# Fitting an antibody to a BppU N-terminal domain

The surface this antibody covers is a largely polar patch of strands and loops, where serines and threonines sit among charged side chains. It belongs to a BppU N-terminal domain-containing protein from Dehalococcoidia bacterium CG2_30_46_9.

The target, possibly one domain of that protein: MTVTIKSLKDGQLPSSKTTLYTVPAATQTVINRIRLVNTNSTAETINLYFKASGGTSRRIIPEDYSLAAKALFVMDDVLTMEVSDVVEGDTTTVSKVDYVISGAENS

The starting antibody Fv: VH: EVQLVESGGALVQPGRSLRLSCAASGFTFSDYAMHWVRQAPGKGLEWVSGINLHGSYTGYADSVKGRFTISRDNAKNSLYLQVNSLRAEDTALYYCVKEGIVYDSNGNPNSTIAYWGQGTLVTVSS VL: DIVMTQFPLSLPVTPGEPASISCRSSQSLVGGYGNILLDWYLQKPGQSPQLLIYLLSNRASGVPDRFSGSGSGTDFTLKISRVEAEDVGVYYCMQILEKPTFGQGTRLEIK

Predicted complex (target, then binder):
Amino acid sequence: MTVTIKSLKDGQLPSSKTTLYTVPAATQTVINRIRLVNTNSTAETINLYFKASGGTSRRIIPEDYSLAAKALFVMDDVLTMEVSDVVEGDTTTVSKVDYVISGAENS
Amino acid sequence: EVQLVESGGALVQPGRSLRLSCAASGFTFSDYAMHWVRQAPGKGLEWVSGINLHGSYTGYADSVKGRFTISRDNAKNSLYLQVNSLRAEDTALYYCVKEGIVYDSNGNPNSTIAYWGQGTLVTVSS
Amino acid sequence: DIVMTQFPLSLPVTPGEPASISCRSSQSLVGGYGNILLDWYLQKPGQSPQLLIYLLSNRASGVPDRFSGSGSGTDFTLKISRVEAEDVGVYYCMQILEKPTFGQGTRLEIK
Repeated sequence: MTVTIKSLKDGQLPSSKTTLYTVPAATQTVINRIRLVNTNSTAETINLYFKASGGTSRRIIPEDYSLAAKALFVMDDVLTMEVSDVVEGDTTTVSKVDYVISGAENS
Repeated sequence: EVQLVESGGALVQPGRSLRLSCAASGFTFSDYAMHWVRQAPGKGLEWVSGINLHGSYTGYADSVKGRFTISRDNAKNSLYLQVNSLRAEDTALYYCVKEGIVYDSNGNPNSTIAYWGQGTLVTVSS
Repeated sequence: DIVMTQFPLSLPVTPGEPASISCRSSQSLVGGYGNILLDWYLQKPGQSPQLLIYLLSNRASGVPDRFSGSGSGTDFTLKISRVEAEDVGVYYCMQILEKPTFGQGTRLEIK
């Protein structure tokens, strides 16, 4: 088994709920931090979710969280995830909120 | 299959009000931002209003702001547009539209307007 | 608001010939990844609009490869390499970077 510490995914939030990261086959994932930066000049309404494979989306930050213009948000609670589990997210305006998901994959 | 069925369009006099409805099926309604787009007879497409997943954020075109109100009921998979103080220039076919998620060549997700209903006709005539 | 300007507004084409439709935006449509947030729609006679091209150059599901999109931050082009009768209709460019806005439409017709 190999543990790889890495940026699991980086990107920008879309305006409808979307999968951001999927745990690869034969892998367990630990997320230690998700960073969000609002690059817009106005507030953005953000959401983040965990969804187990075959399961239901569960919120991991408050619903419709108001992230102020130019602000950083950090979700730094550890998430442990199994194969095909996903992180999902959304915001109000496309191309305005950057995200970085950091952690380790054990394969 | 994604289905969007609009209703509530009618022939009305100026200054009157209508409530447009859109019944959605074939997808998880509460996962998607929704919009109304209209098309005056023989004219192009005009975005009218949009609403985020739970209705905490709404947006409007300047031409309808203050007169139109978008809302949604996620328990009923329904999108609404309250159209007040109607004017002749509001005569149009009103489409309910659903956002979709598309991916660029690097796998990055982006939003687009992917699915359109058949529209409901609002005619404002004296 | 971002203004989208299409030209020509009317495009008569002989079947089998290429066609080209231009769209210009009043400001850059480049997103945070350097991708361009420009979509194309086709509205066939009597039908609702349908997504044709997304993110500048990607064909939507079921769209023939004779359709292609290209452009830069403010100047975009939709090309049809060989026009067929089923391609008639009105073509719209659209941006969703902020409040969605559409071009005026280009009516493609067979002459």

Antibody residues carry HC or LC for the heavy or light chain, and all others are the target's. Numbering is sequential along each chain shown. Both structures and outcomes are computed, so every effect reflects how two predicted interfaces compare, with nothing measured in a lab. Each mutant is built on, and judged against, the best design so far, called the baseline.

## Around Lys17 and Gln12

What happens with methionine in place of HC Asp31 and tryptophan in place of LC Tyr33? The aspartate, in CDR-H1, holds Lys17 through a salt bridge, packing and a backbone hydrogen bond. The tyrosine, in CDR-L1, lies against Gly11 and Gln12 and hydrogen-bonds to the latter's backbone.

The mutant scores far below the baseline and cannot be reliably placed on the target. Losing the charge pair could be responsible, as could forcing a larger ring against the strand.

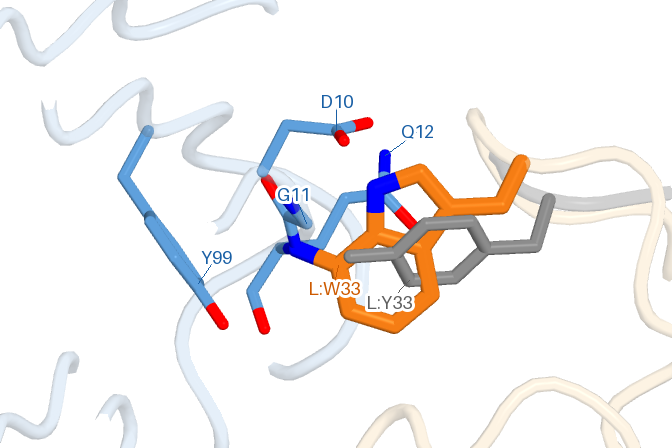
Tryptophan in place of LC Tyr33 near Asp10, Gly11 and Gln12, with the old side chain gray, the new one orange and target residues blue. These views use one predicted model apiece and draw its polar contacts as dashes; the text follows the consensus of the predictions, so the two can differ.

How about tryptophan in place of HC Leu53, with asparagine in place of HC Glu99? The CDR-H2 leucine rests against Lys17 and Asp90, while the CDR-H3 glutamate hydrogen-bonds to Ser15 and Ser16.

This pair is predicted to bind much more weakly, with no dependable arrangement of the complex. Tryptophan may crowd its site, or the shorter asparagine may fall short of the serines.

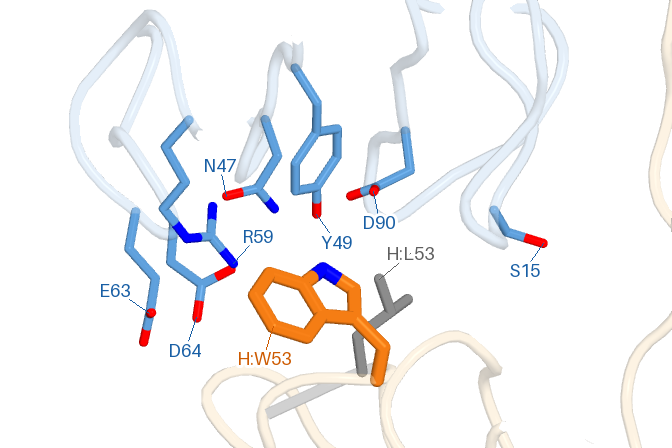
Tryptophan in place of HC Leu53, overlaid on the baseline's pose near Ser15, Tyr49 and Asp90.

What does tyrosine in place of HC Leu53 do alongside serine in place of LC Gly31? The leucine lies against Lys17 and Asp90, and the glycine only grazes Ser95.

The result scores far below the baseline, and its position on the target is uncertain. A second setback with an aromatic at HC 53 suggests limited room, though losing glycine's flexibility could also matter.

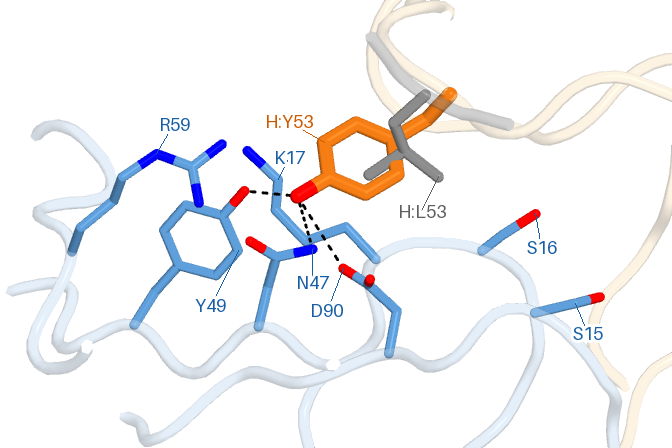
Tyrosine in place of HC Leu53, with Ser15, Ser16, Lys17 and Asp90.

## The Val94 and Ser16 loops

What comes of phenylalanine in place of both LC Leu37 and LC Leu97? The first leucine, in CDR-L1, just brushes Val94 and Ser95. The second, in CDR-L3, skims the stretch from Thr93 to Lys96.

The mutant is predicted to bind more tightly and becomes the baseline. LC Phe37 settles against Val94 and Ser95, while LC Phe97 meets Ser95 and hydrogen-bonds to Lys96 through its own backbone. The rings plausibly fill space the leucines leave open.

Contacts shift elsewhere too. HC Asn108 gains a hydrogen bond to Lys9, HC Ser111 rearranges against Ser15 and Ser16, HC Tyr32 eases off Ser16, and LC Tyr33 loses its bond to Gln12.

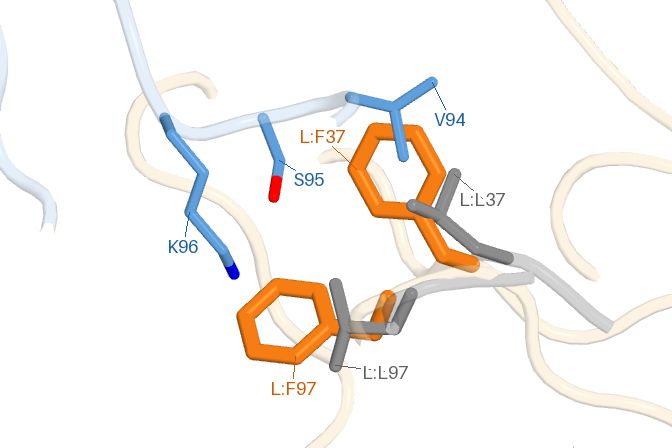
Phenylalanine in place of LC Leu37 and LC Leu97, beside Val94, Ser95 and Lys96.

How does the antibody respond to phenylalanine in place of HC Tyr32 and threonine in place of HC Asn110? The CDR-H1 tyrosine now scarcely reaches Ser16, and the CDR-H3 asparagine has only glancing contact with Pro14 and Val94.

It scores above the baseline, so both replacements stay. HC Phe32 presses against Ser16, while HC Thr110 remains as peripheral as its predecessor. Dropping the hydroxyl may let the ring sit closer, but either replacement could contribute.

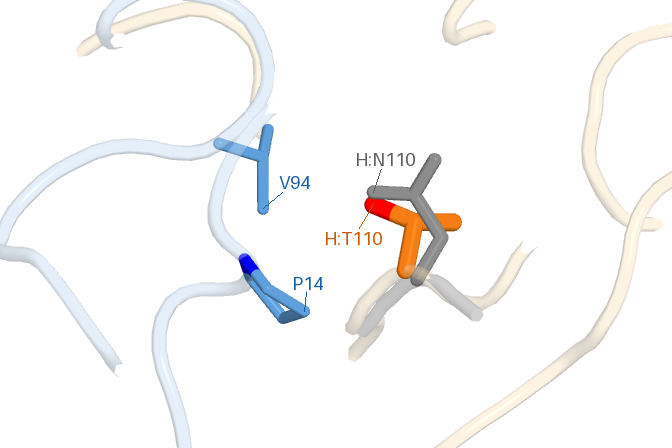
Threonine in place of HC Asn110, near Pro14 and Val94.

What about tryptophan in place of HC Tyr57, with leucine back in place of LC Phe97? The CDR-H2 tyrosine leans on Thr92, and the phenylalanine contacts Ser95 and Lys96.

This mutant scores about level with the baseline and is not kept. Tryptophan still covers Thr92, while leucine makes only faint contact with its loop. The ring at LC 97 may be dispensable, unless tryptophan compensates for it.

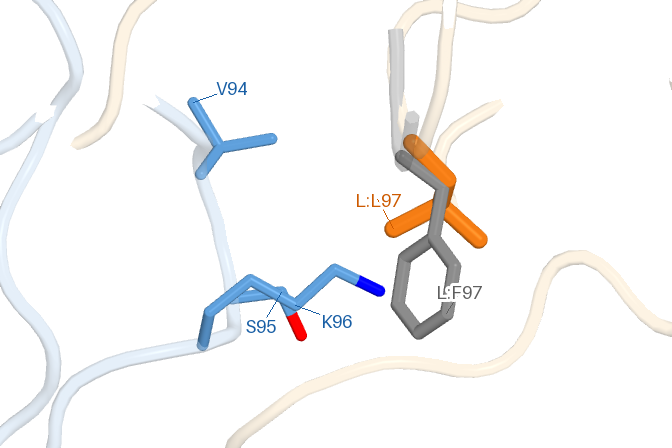
Leucine in place of LC Phe97, beside Val94, Ser95 and Lys96.

## The Lys9 strand and nearby loops

What follows from glycine in place of HC Asn108 and aspartate in place of LC Tyr33? The CDR-H3 asparagine hydrogen-bonds to Lys9. The tyrosine now bonds to Asp10 and covers Gly11 and Gln12.

Predicted binding is essentially unchanged, and the baseline stands. Glycine makes no lasting contact, aspartate touches only Gln12, and HC Ser111 loses some of its hold on the serines. The contacts along this strand therefore seem to allow some latitude.

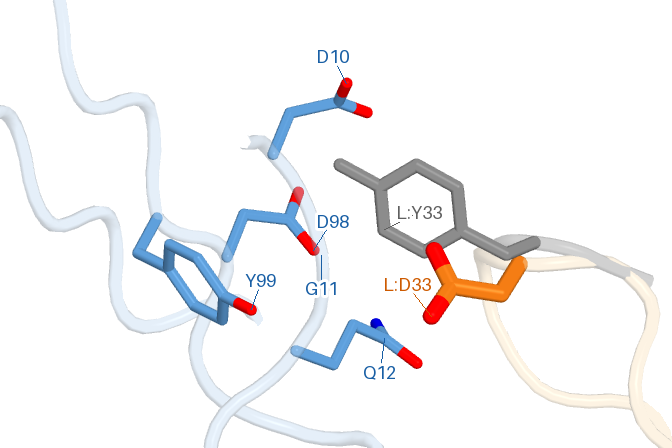
Aspartate in place of LC Tyr33, with Asp10, Gly11 and Gln12.

How do glutamate in place of HC Ala33 and lysine in place of LC Glu98 fare? The CDR-H1 alanine hydrogen-bonds to Ser16 through its backbone, and the CDR-L3 glutamate hardly reaches Thr93.

Together they score far below the baseline, leaving no trustworthy model of the complex. A long, charged side chain may not fit where the backbone approaches Ser16 so closely, although the LC charge reversal is also a suspect.

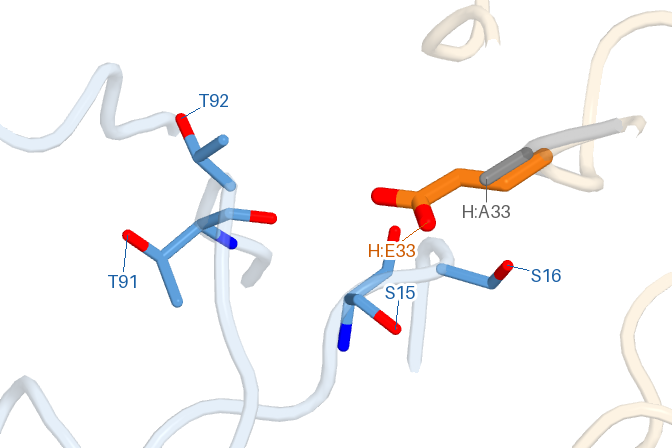
Glutamate in place of HC Ala33, overlaid on the baseline's pose near Ser15, Ser16, Thr91 and Thr92.

What changes with glutamine in place of HC Leu53 and aspartate in place of HC Asn108? Here the leucine touches Ser16, Lys17 and Asp90, and the asparagine bonds to Lys9.

The mutant scores on a par with the baseline, which stays. Glutamine hydrogen-bonds to Asp90 and the Ser15 backbone, aspartate forms a salt bridge with Lys9, and LC Tyr33 loses its bond to Asp10. The new polar contacts may only repay the cost of shedding water.

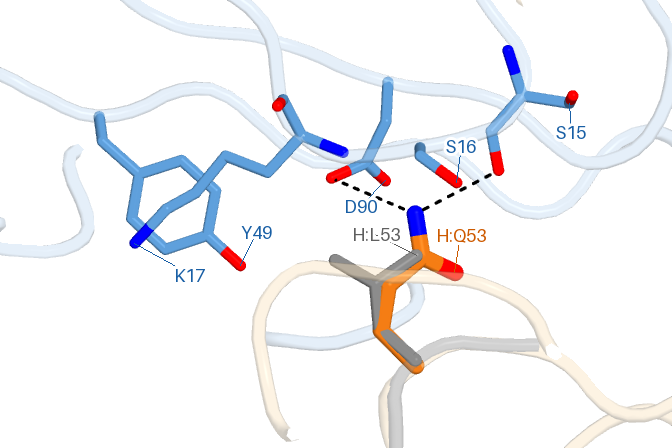
Glutamine in place of HC Leu53, among Ser15, Ser16, Lys17 and Asp90.

What is the effect of tyrosine in place of LC Phe37 and leucine in place of LC Phe97? Between them, these phenylalanines contact Val94, Ser95 and Lys96.

Predicted binding holds steady, and neither replacement is adopted. Tyrosine covers Val94 and Ser95, and leucine keeps the backbone bond to Lys96. One ring, at LC 37, may be enough for this loop.

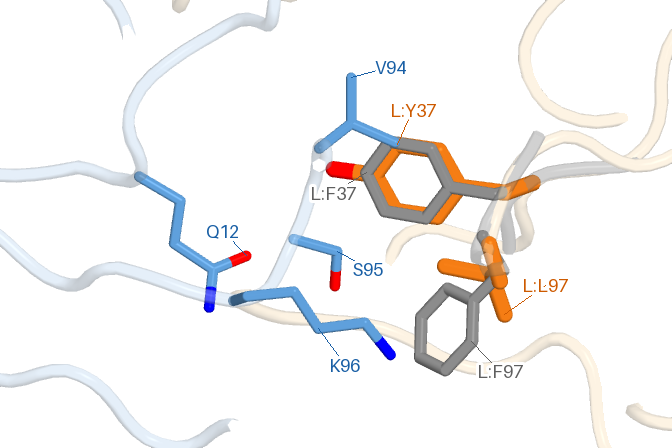
Tyrosine in place of LC Phe37 and leucine in place of LC Phe97, with Gln12, Val94, Ser95 and Lys96.

## From Ser15 to Thr18, and across to Asp64

Where do glycine in place of HC Ser56 and histidine in place of HC Glu99 lead? The CDR-H2 serine touches and hydrogen-bonds to Asp64, while the glutamate bonds to Ser15 and Ser16.

The pair scores about the same as the baseline and is set aside. Glycine reaches Asp64 through its backbone, histidine bonds to both serines and rests on Ser15, and HC His54 adds contacts with Tyr49 and Arg59. A negative charge at HC 99 appears unnecessary if the hydrogen bonds survive.

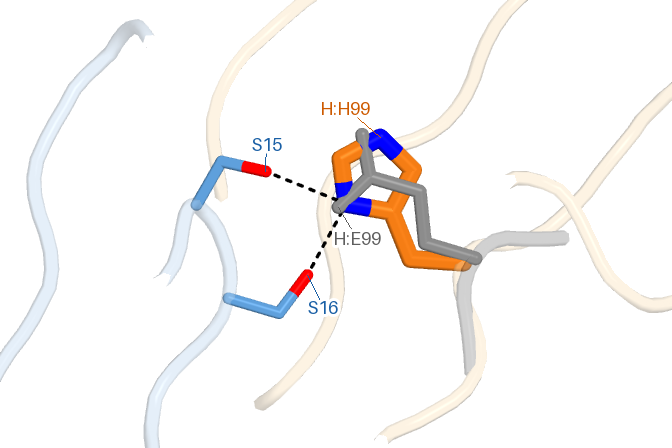
Histidine in place of HC Glu99, beside Ser15 and Ser16.

What of lysine in place of HC Asp31 and phenylalanine in place of HC Pro109? The aspartate pairs with Lys17, and the CDR-H3 proline sits on Thr18.

The antibody is predicted to bind far more weakly. Lysine keeps the packing and backbone bond with Lys17 but loses the salt bridge. Phenylalanine spans Thr18 and Thr19, while packing around Ser15 and Ser16 loosens. Facing one lysine with another is a likely cost, and removing proline may also unsettle its loop.

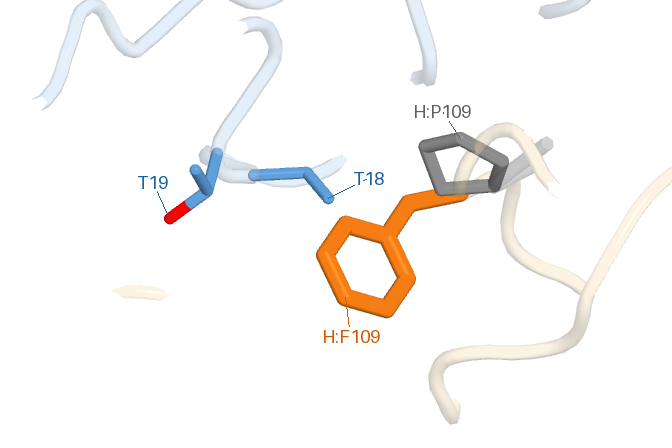
Phenylalanine in place of HC Pro109, next to Thr18 and Thr19.

How does glutamine in place of HC His54 combine with threonine in place of HC Ile101? The CDR-H2 histidine hydrogen-bonds to Arg59 and Asp64 and lies against Glu63 and Asp64. The CDR-H3 isoleucine rests on Thr18.

This mutant scores above the baseline and takes its place. Both new side chains only brush the old partners, and HC Leu53 slips off Ser16. The contacts do not explain the gain.

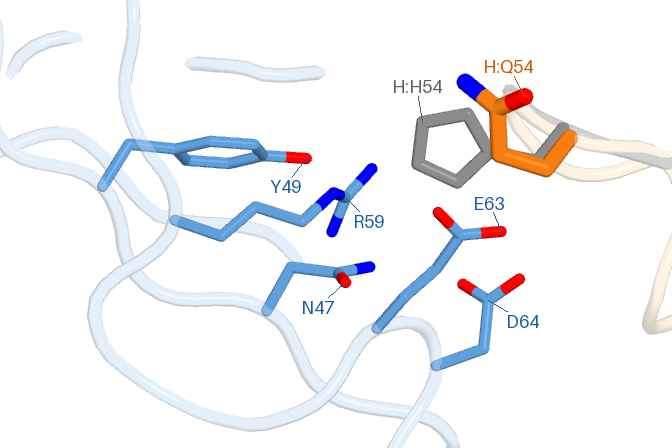
Glutamine in place of HC His54, near Arg59, Glu63 and Asp64.

What happens with glutamate in place of HC Leu53 and arginine in place of HC Pro109? The leucine now leans on Lys17, and the proline on Thr18.

The combination scores far below the baseline, with no convincing placement on the target. Glutamate may be repelled by Asp90, which would fit the tolerance for neutral glutamine. Losing the proline is another possible cause.

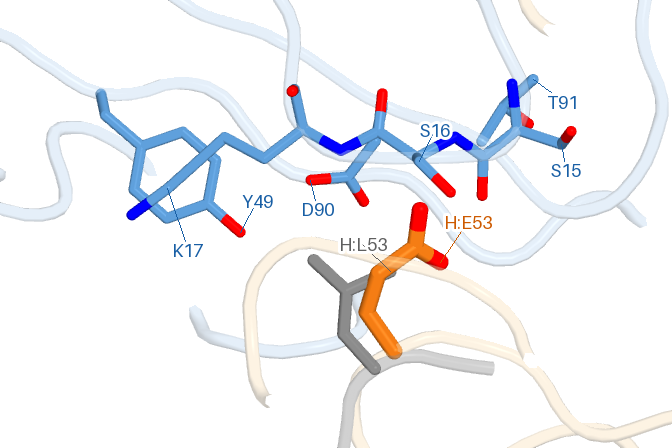
Glutamate in place of HC Leu53, overlaid on the baseline's pose near Ser15, Lys17 and Asp90.

And methionine in place of HC Leu53, with leucine in place of LC Phe97? The outgoing leucine touches Lys17, and the phenylalanine engages Ser95 and Lys96.

Predicted binding is much the same, so the baseline remains. Methionine lies against Ser15, Ser16 and Asp90, while LC Leu97 merely skims its loop. HC Gln54 gains contact with Asp64, and the LC Gly32 backbone bonds to Ser95. A flexible, neutral side chain seems to suit HC 53.

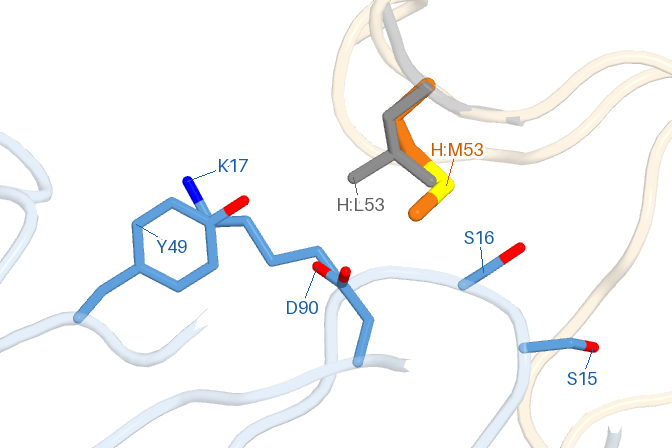
Methionine in place of HC Leu53, with Ser15, Ser16, Lys17 and Asp90.

## The whole interface

The best design scores far above the start. It carries HC Phe32, HC Gln54, HC Thr101, HC Thr110, LC Phe37 and LC Phe97.

Its sequence: VH: EVQLVESGGALVQPGRSLRLSCAASGFTFSDFAMHWVRQAPGKGLEWVSGINLQGSYTGYADSVKGRFTISRDNAKNSLYLQVNSLRAEDTALYYCVKEGTVYDSNGNPTSTIAYWGQGTLVTVSS VL: DIVMTQFPLSLPVTPGEPASISCRSSQSLVGGYGNIFLDWYLQKPGQSPQLLIYLLSNRASGVPDRFSGSGSGTDFTLKISRVEAEDVGVYYCMQIFEKPTFGQGTRLEIK

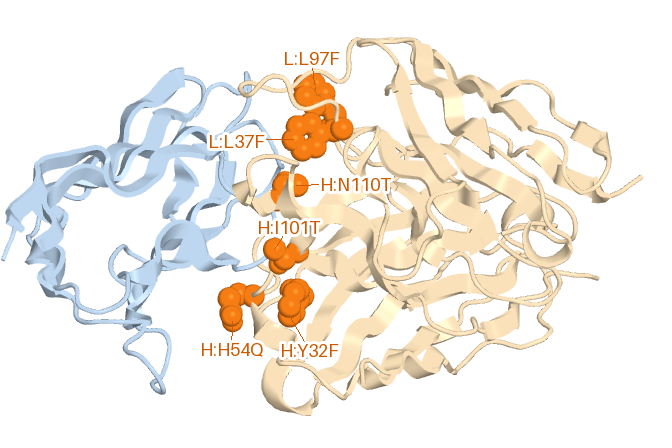
The final complex, with the target pale blue, the antibody pale orange and side chains that differ from the start as orange spheres.

Because replacements come in pairs, the preferences of single positions are inferences. The predictions favor a close hold on Ser15 through Thr18: aspartate at HC 31 for Lys17, phenylalanine at HC 32, a small residue at HC 33 and proline at HC 109. Glutamate or histidine at HC 99 bonds to the serines, supported by HC Ser111. HC 53 accepts neutral, nonaromatic leucine, methionine or glutamine.

Over Val94 and Ser95, the predictions favor an aromatic ring at LC 37, with a second at LC 97 apparently optional. Contacts toward Lys9 and Asp64 are more forgiving. The replacements to avoid, on this computed evidence, are a large ring or negative charge at HC 53, a long charged residue at HC 33, and those that remove HC Asp31 or HC Pro109.